User: Which surface of this Vibrio vulnificus recombinase family protein does the 93-residue minibinder cover?

Target: MKLGLIADDRDRDIQMRALCPVCDEVVVGDMTLLLSRLSPSDVVLVWRIDKLGRSLDELSKRIKDVHSAGAEVRFLHEHVSSRDLEVSQLIEVMRKLEV

Starting binder: MKKKKKISEEVLWELFTKYLQKLREIKKAIKENLEEFAEEYGIDLEEEGEEEEEEEEETEEEKEEKFKRLYRLIVKKAAKKFEEDIKELKEEQ

Backbone model:
Amino acid sequence: MKLGLIADDRDRDIQMRALCPVCDEVVVGDMTLLLSRLSPSDVVLVWRIDKLGRSLDELSKRIKDVHSAGAEVRFLHEHVSSRDLEVSQLIEVMRKLEV
Amino acid sequence: MKKKKKISEEVLWELFTKYLQKLREIKKAIKENLEEFAEEYGIDLEEEGEEEEEEEEETEEEKEEKFKRLYRLIVKKAAKKFEEDIKELKEEQ
Repeated sequence: MKLGLIADDRDRDIQMRALCPVCDEVVVGDMTLLLSRLSPSDVVLVWRIDKLGRSLDELSKRIKDVHSAGAEVRFLHEHVSSRDLEVSQLIEVMRKLEV
Repeated sequence: MKKKKKISEEVLWELFTKYLQKLREIKKAIKENLEEFAEEYGIDLEEEGEEEEEEEEETEEEKEEKFKRLYRLIVKKAAKKFEEDIKELKEEQ
């Protein structure tokens, strides 16, 4: 199942237009609800990496939570997955430097 | 420490996206040309004892392993350079 997570911010409309056509369900802003619906092998679709969290800590935690559910996050703008090595490595560099 | 060096969030994400997209392009190119890439780069990875077995047409599994090892090294180098670029941006402030 493909579940879209939309950040409830000023880019809400563009996220809806990008995610609604390709997702089975879409959740706005409620990560807890999204996680409760995840099953192993599901895919969480997010428009852009910076829409998954408002901080690096939140981003990393949400990726970890999705992976713990047996799922993954796919980012449409960057064309990458949360399970891709380059994604986790570059995020960790930024976290290490506290940016 | 006392004064936290600040990088513009927009600049940081722009740099992040640049490295990510470049790595994605490299990953795609390697997958499309795995044998050529491994040979051209003379990858020290083969030094795991050798370059053996080309006579025996590589299985898909063996090609995938070579890809993963090569890409891991590329990502490691790119991550290090990304870190250096961030540090330079911090020093400019």

Expert: Its two helices cover a hydrophobic patch formed by the target's I49, L90, V93, M94 and L97, bordered by E78, H79, D84 and E86. All structures and binding changes here are computed by a model, not measured.

User: The first step is R24T with K27E. Binder R24 hydrogen-bonds to the backbone of target H79, and K27 forms salt bridges with target D84 and E86. What happens?

Expert: Predicted binding is much weaker, with no reliable placement of the binder. Glutamate probably repels the acidic pair, though the shorter threonine could contribute. The starting design remains the incumbent.

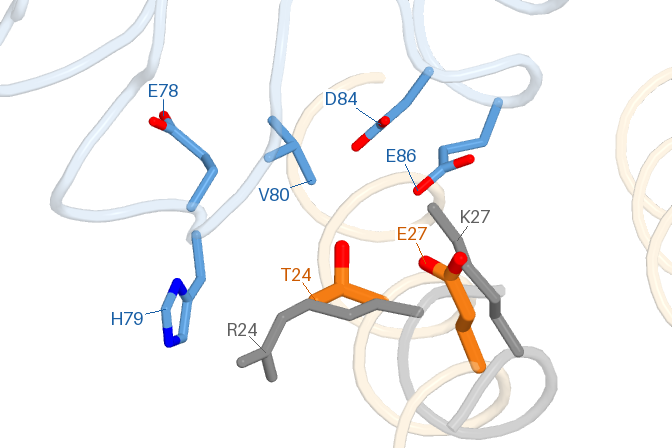
R24T and K27E near target H79, D84 and E86, with old side chains gray, new ones orange and target residues blue. Here and below, any dashes link polar atoms that lie close in one sampled model; some don't hold up in repeat predictions, and the text doesn't count them.

User: What about Y71A with K87L? Binder Y71 hydrogen-bonds to target E86, and K87 rests against target L97.

Expert: The pair is expected to hurt badly, and the binding pose becomes uncertain. Alanine cannot supply that hydrogen bond, a plausible cause, but the edits are not separated.

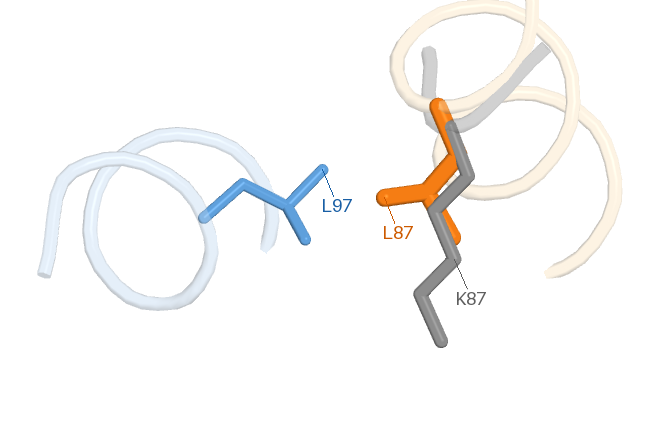
K87L beside target L97.

User: And Y19F with L23F? Binder Y19 touches target L90, and L23 touches target E86.

Expert: Together they are predicted to impair binding severely, leaving no dependable complex. A ring at 23 may crowd target E86, or the lost hydroxyl at 19 may matter.

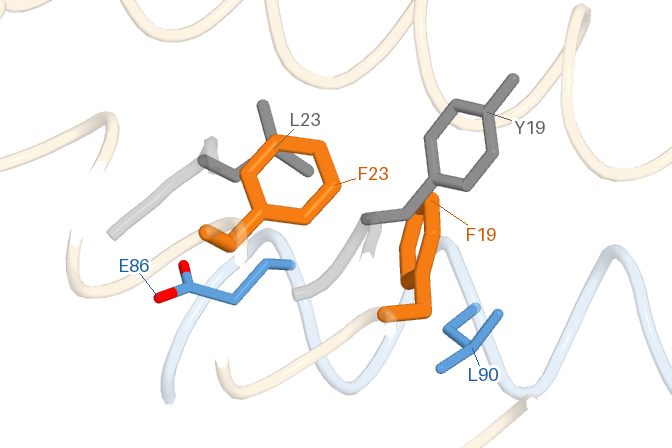
Y19F and L23F with target E86 and L90.

User: Next come L20F and Y71W. Binder L20 sits among target E78, V80, E86, V87 and L90, while Y71 bonds to target E86.

Expert: Predicted binding is weaker. F20 additionally reaches target I49, and W71 keeps the hydrogen bond. However, binder W13 loses target L56 and M94, and R24 loses its backbone bond, suggesting that the larger rings displace the first helix.

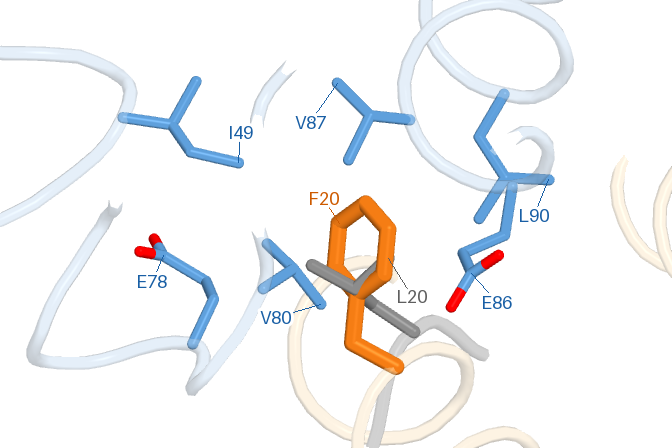
L20F among target I49, E78, V80, E86, V87 and L90.

User: How do F16Q and A79G fare? Binder F16 nestles against target I49, L90, I91 and M94, while A79 grazes target L90 and V93.

Expert: They are expected to hurt greatly, and the model cannot settle on a pose. Glutamine brings a polar amide into a greasy patch, and glycine may loosen the second helix.

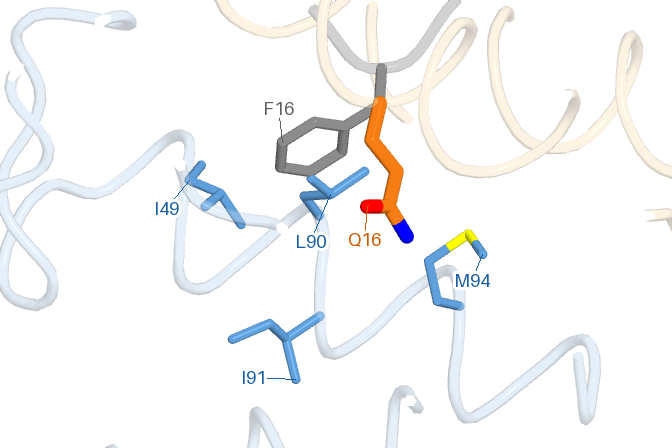
F16Q facing target I49, L90, I91 and M94.

User: Consider R72E with F82L. Binder R72 leans on target L85, and F82 covers target L90, V93 and M94.

Expert: This step is predicted to impair binding. Both replacements keep those partners, and binder E9 gains target S55 and L56, but K27 loses its salt bridge to target D84 and W13 loses target M94. A smaller side chain at 82 may let the binder shift.

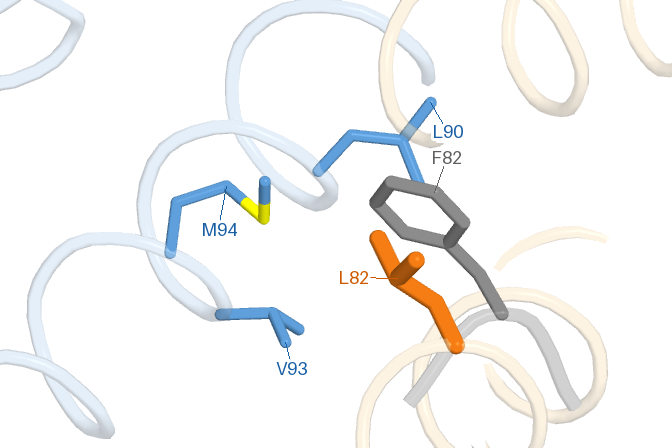
F82L against target L90, V93 and M94.

User: What of L23M with I43V? Binder L23 touches target E86, and I43 has no lasting contact with the target.

Expert: Predicted binding comes out weaker. M23 still meets target E86 and V43 stays off the interface, so the contacts do not explain it.

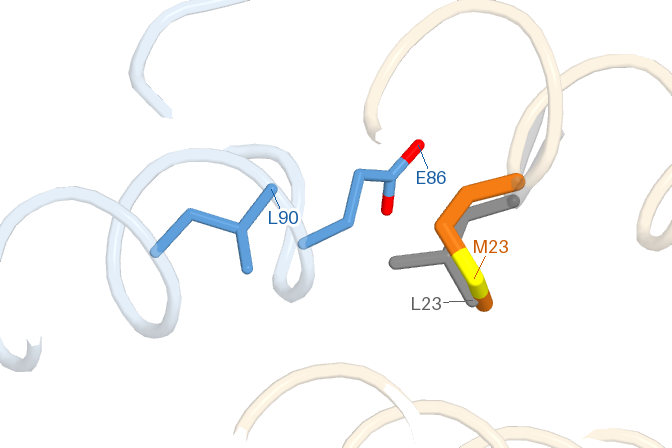
L23M near target E86 and L90.

User: Suppose R72K comes with F82V, changing the binder residues that meet target L85 and target L90, V93 and M94, respectively?

Expert: That is expected to hurt a great deal, and no trustworthy pose emerges. Lysine keeps the charge, so suspicion falls on valine, which is small for this patch and less suited to a helix.

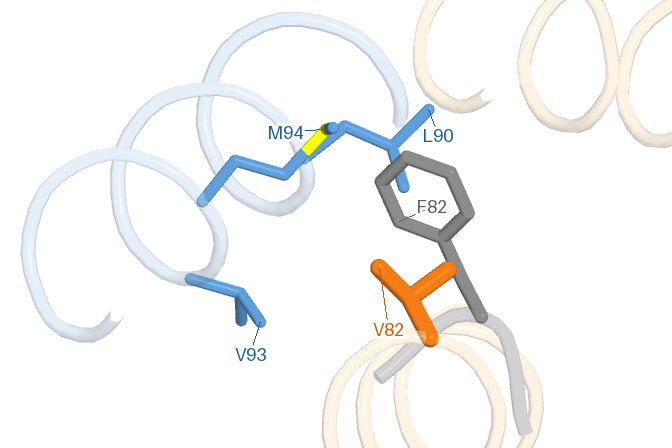
F82V opposite target L90, V93 and M94.

User: Then W13V with K87V? Binder W13 spans target I49, D50, L56, L59 and M94, and K87 meets target L97.

Expert: Predicted binding is far weaker. V13 retains only target D50, V87 just brushes target L97, and binder K27 loses its bridge to target D84. Valine seems too short to cover the hydrophobic surface under the tryptophan.

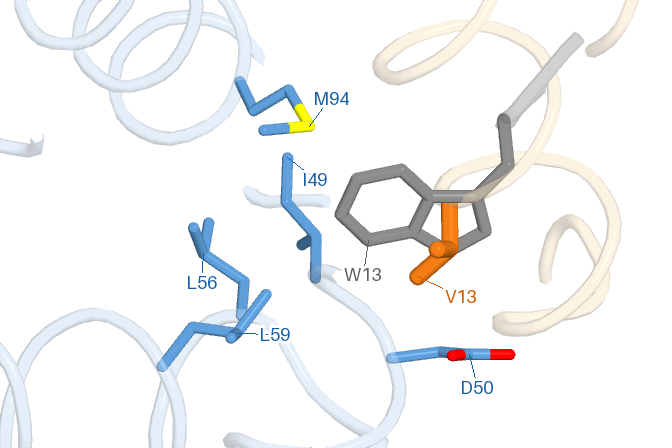
W13V with target I49, D50, L56, L59 and M94.

User: How about L20D with R24Q? Binder L20 contacts target V80, V87 and L90 between E78 and E86, and R24 bonds to target H79.

Expert: The model predicts sharply impaired binding and cannot place the binder with confidence. Aspartate would bury a negative charge between glutamates, which is likely costly whatever glutamine does.

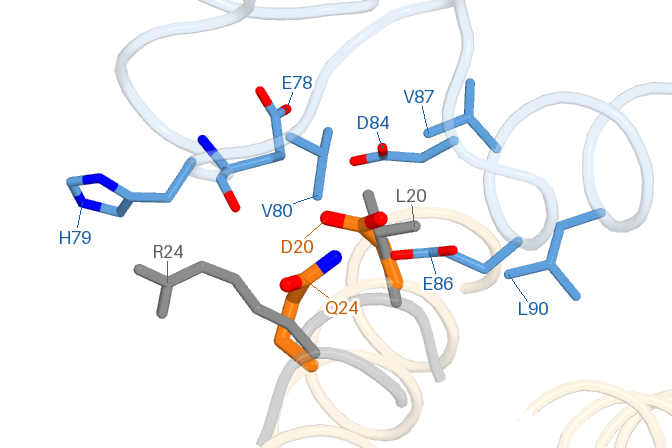
L20D and R24Q near target E78, H79, V80, E86, V87 and L90.

User: And R24E with I86F? Binder R24 lies along target H79, and I86 touches target L97.

Expert: These are expected to hurt substantially, with the pose left unresolved. Glutamate may be repelled by nearby target E78 and E86, or phenylalanine may be too bulky.

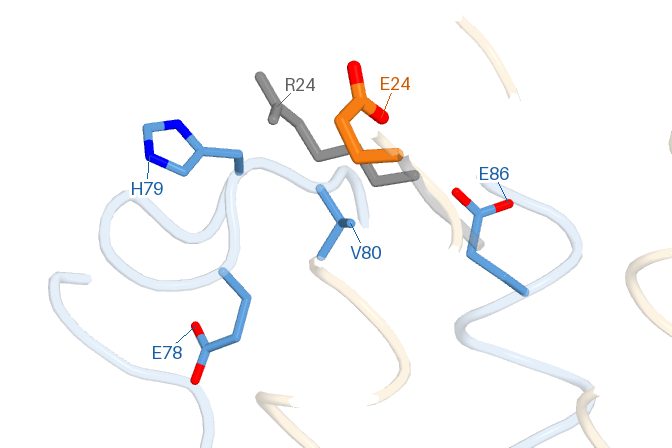
R24E near target E78, H79, V80 and E86.

User: What follows from L12Y with F16H? Binder L12 meets target M94 and V99, and F16 meets target I49, L90, I91 and M94.

Expert: Much weaker binding is predicted, without a convincing pose. Both edits add polar groups against hydrophobic residues. As with glutamine, polarity at 16 is a likely problem.

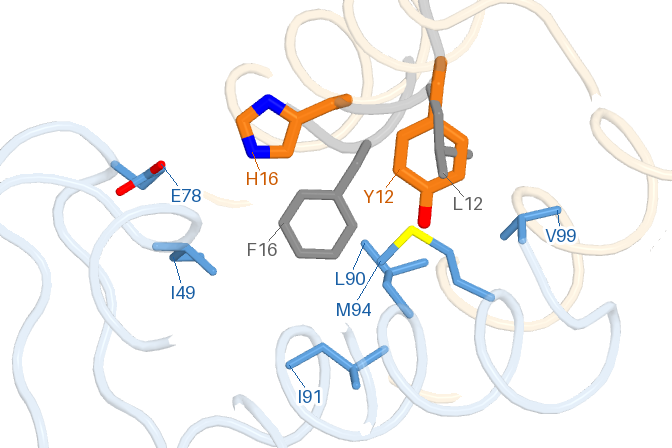
L12Y and F16H with target I49, L90, I91, M94 and V99.

User: Now take W13F with F16L. Binder W13 reaches target I49, D50, L56, L59 and M94, and F16 adjoins it over target I49, L90, I91 and M94.

Expert: Predicted binding is stronger, and this becomes the incumbent. F13 meets target D50, S55, L59 and M94, while L16 keeps target I49, L90 and M94. Binder T17 gains a hydrogen bond to target E78, although L20 loses target V80 and E9 approaches the like-charged target E98. Slightly smaller, still hydrophobic side chains may seat the helix better, but neither edit can be credited alone.

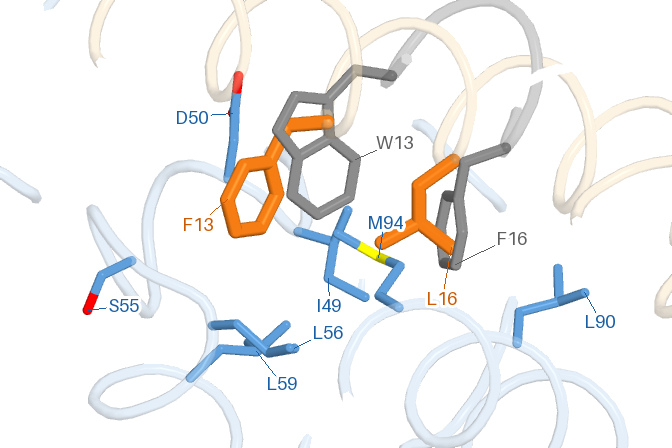
W13F and F16L among target I49, D50, S55, L56, L59, L90 and M94.

User: On that incumbent, what do L20K and L23N do? Binder L20 touches target E78, E86, V87 and L90, and L23 touches target E86.

Expert: They are predicted to impair binding heavily, and the binder's placement becomes unreliable. Both charges have now fared poorly at 20, hinting that its hydrophobic contact matters, though asparagine may also destabilize the helix.

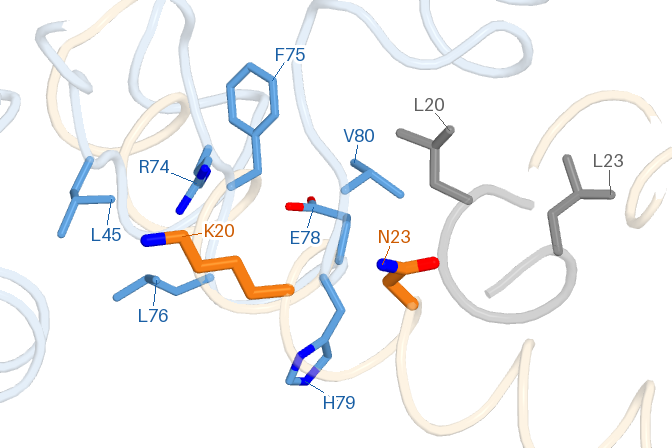
L20K and L23N with target residues including L76, E78, H79 and V80.

User: And T17Y with V75T? Binder T17 hydrogen-bonds to target E78, and V75 sits against target L85, E86 and Q89.

Expert: The combination is expected to hurt. T75 keeps its neighbors, but Y17 touches target E78 without bonding to it. Binder Q21 also loses its hydrogen bonds to target H77, and F13 loses target L59, so the tyrosine may push the helix away.

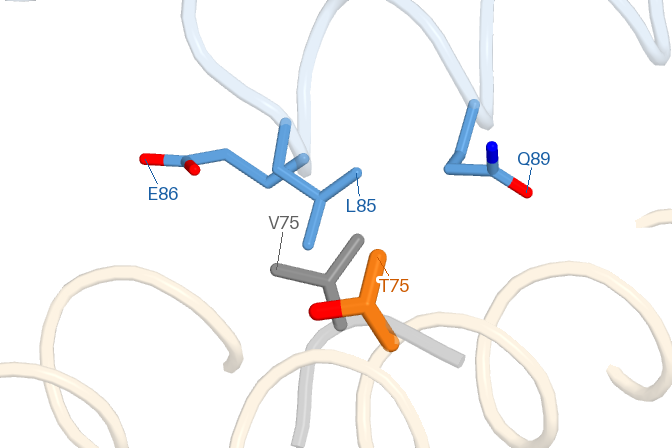
V75T beside target L85, E86 and Q89.

User: What about R24H with K90Q? Binder R24 hydrogen-bonds to the backbone of target H79, and K90 to that of target L97.

Expert: This step is predicted to improve binding and gives the new incumbent. H24 still lies against target H79 and Q90 only skims target L97, with both hydrogen bonds gone. The contacts do not explain the gain, but those bonds appear dispensable.

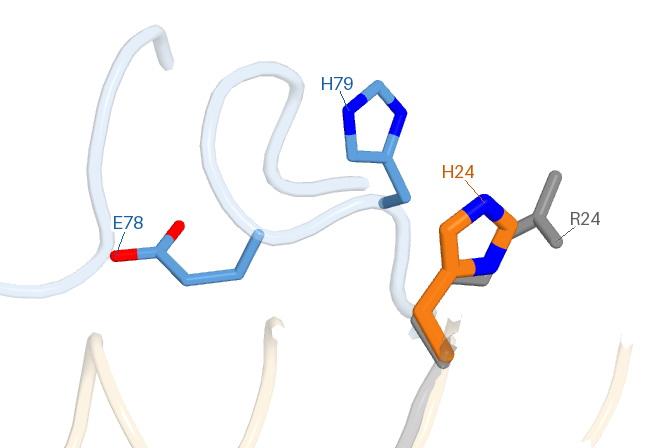
R24H beside target E78 and H79.

User: Which design is best overall, and what does this target want?

Expert: The best carries W13F, F16L, R24H and K90Q, with a confidently modelled interface and stronger predicted binding than the start.

Final binder: MKKKKKISEEVLFELLTKYLQKLHEIKKAIKENLEEFAEEYGIDLEEEGEEEEEEEEETEEEKEEKFKRLYRLIVKKAAKKFEEDIKELQEEQ

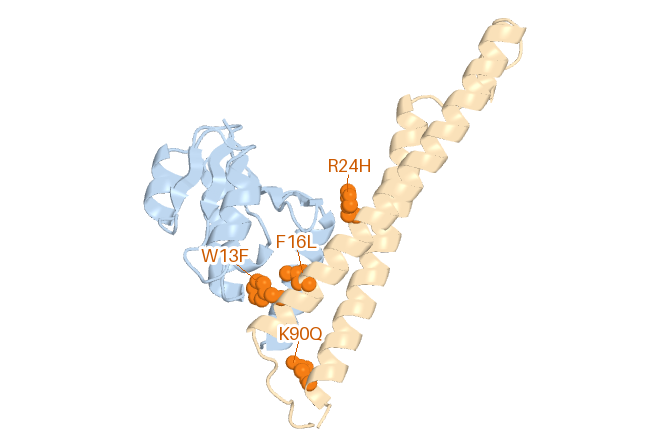
The final complex, with the target pale blue, the binder pale orange and the changed side chains as orange spheres.

The predictions favor a hydrophobic center on the binder: phenylalanine at 13 toward target L59, leucines at 12, 16 and 20 across target M94, I49 and L90, and phenylalanine at 82 over target L90, V93 and M94. Around it, they favor K27 pairing with target D84 and E86, Y71 bonding to target E86, T17 and Q21 bonding to target E78 and H77, and histidine at 24 against target H79.

They disfavor polar residues at 16, charges at 20, valine at 13, smaller side chains at 82, extra bulk at 17, 20 or 23, and acids at 24 or 27. Because every step pairs edits, each single-position preference remains an inference.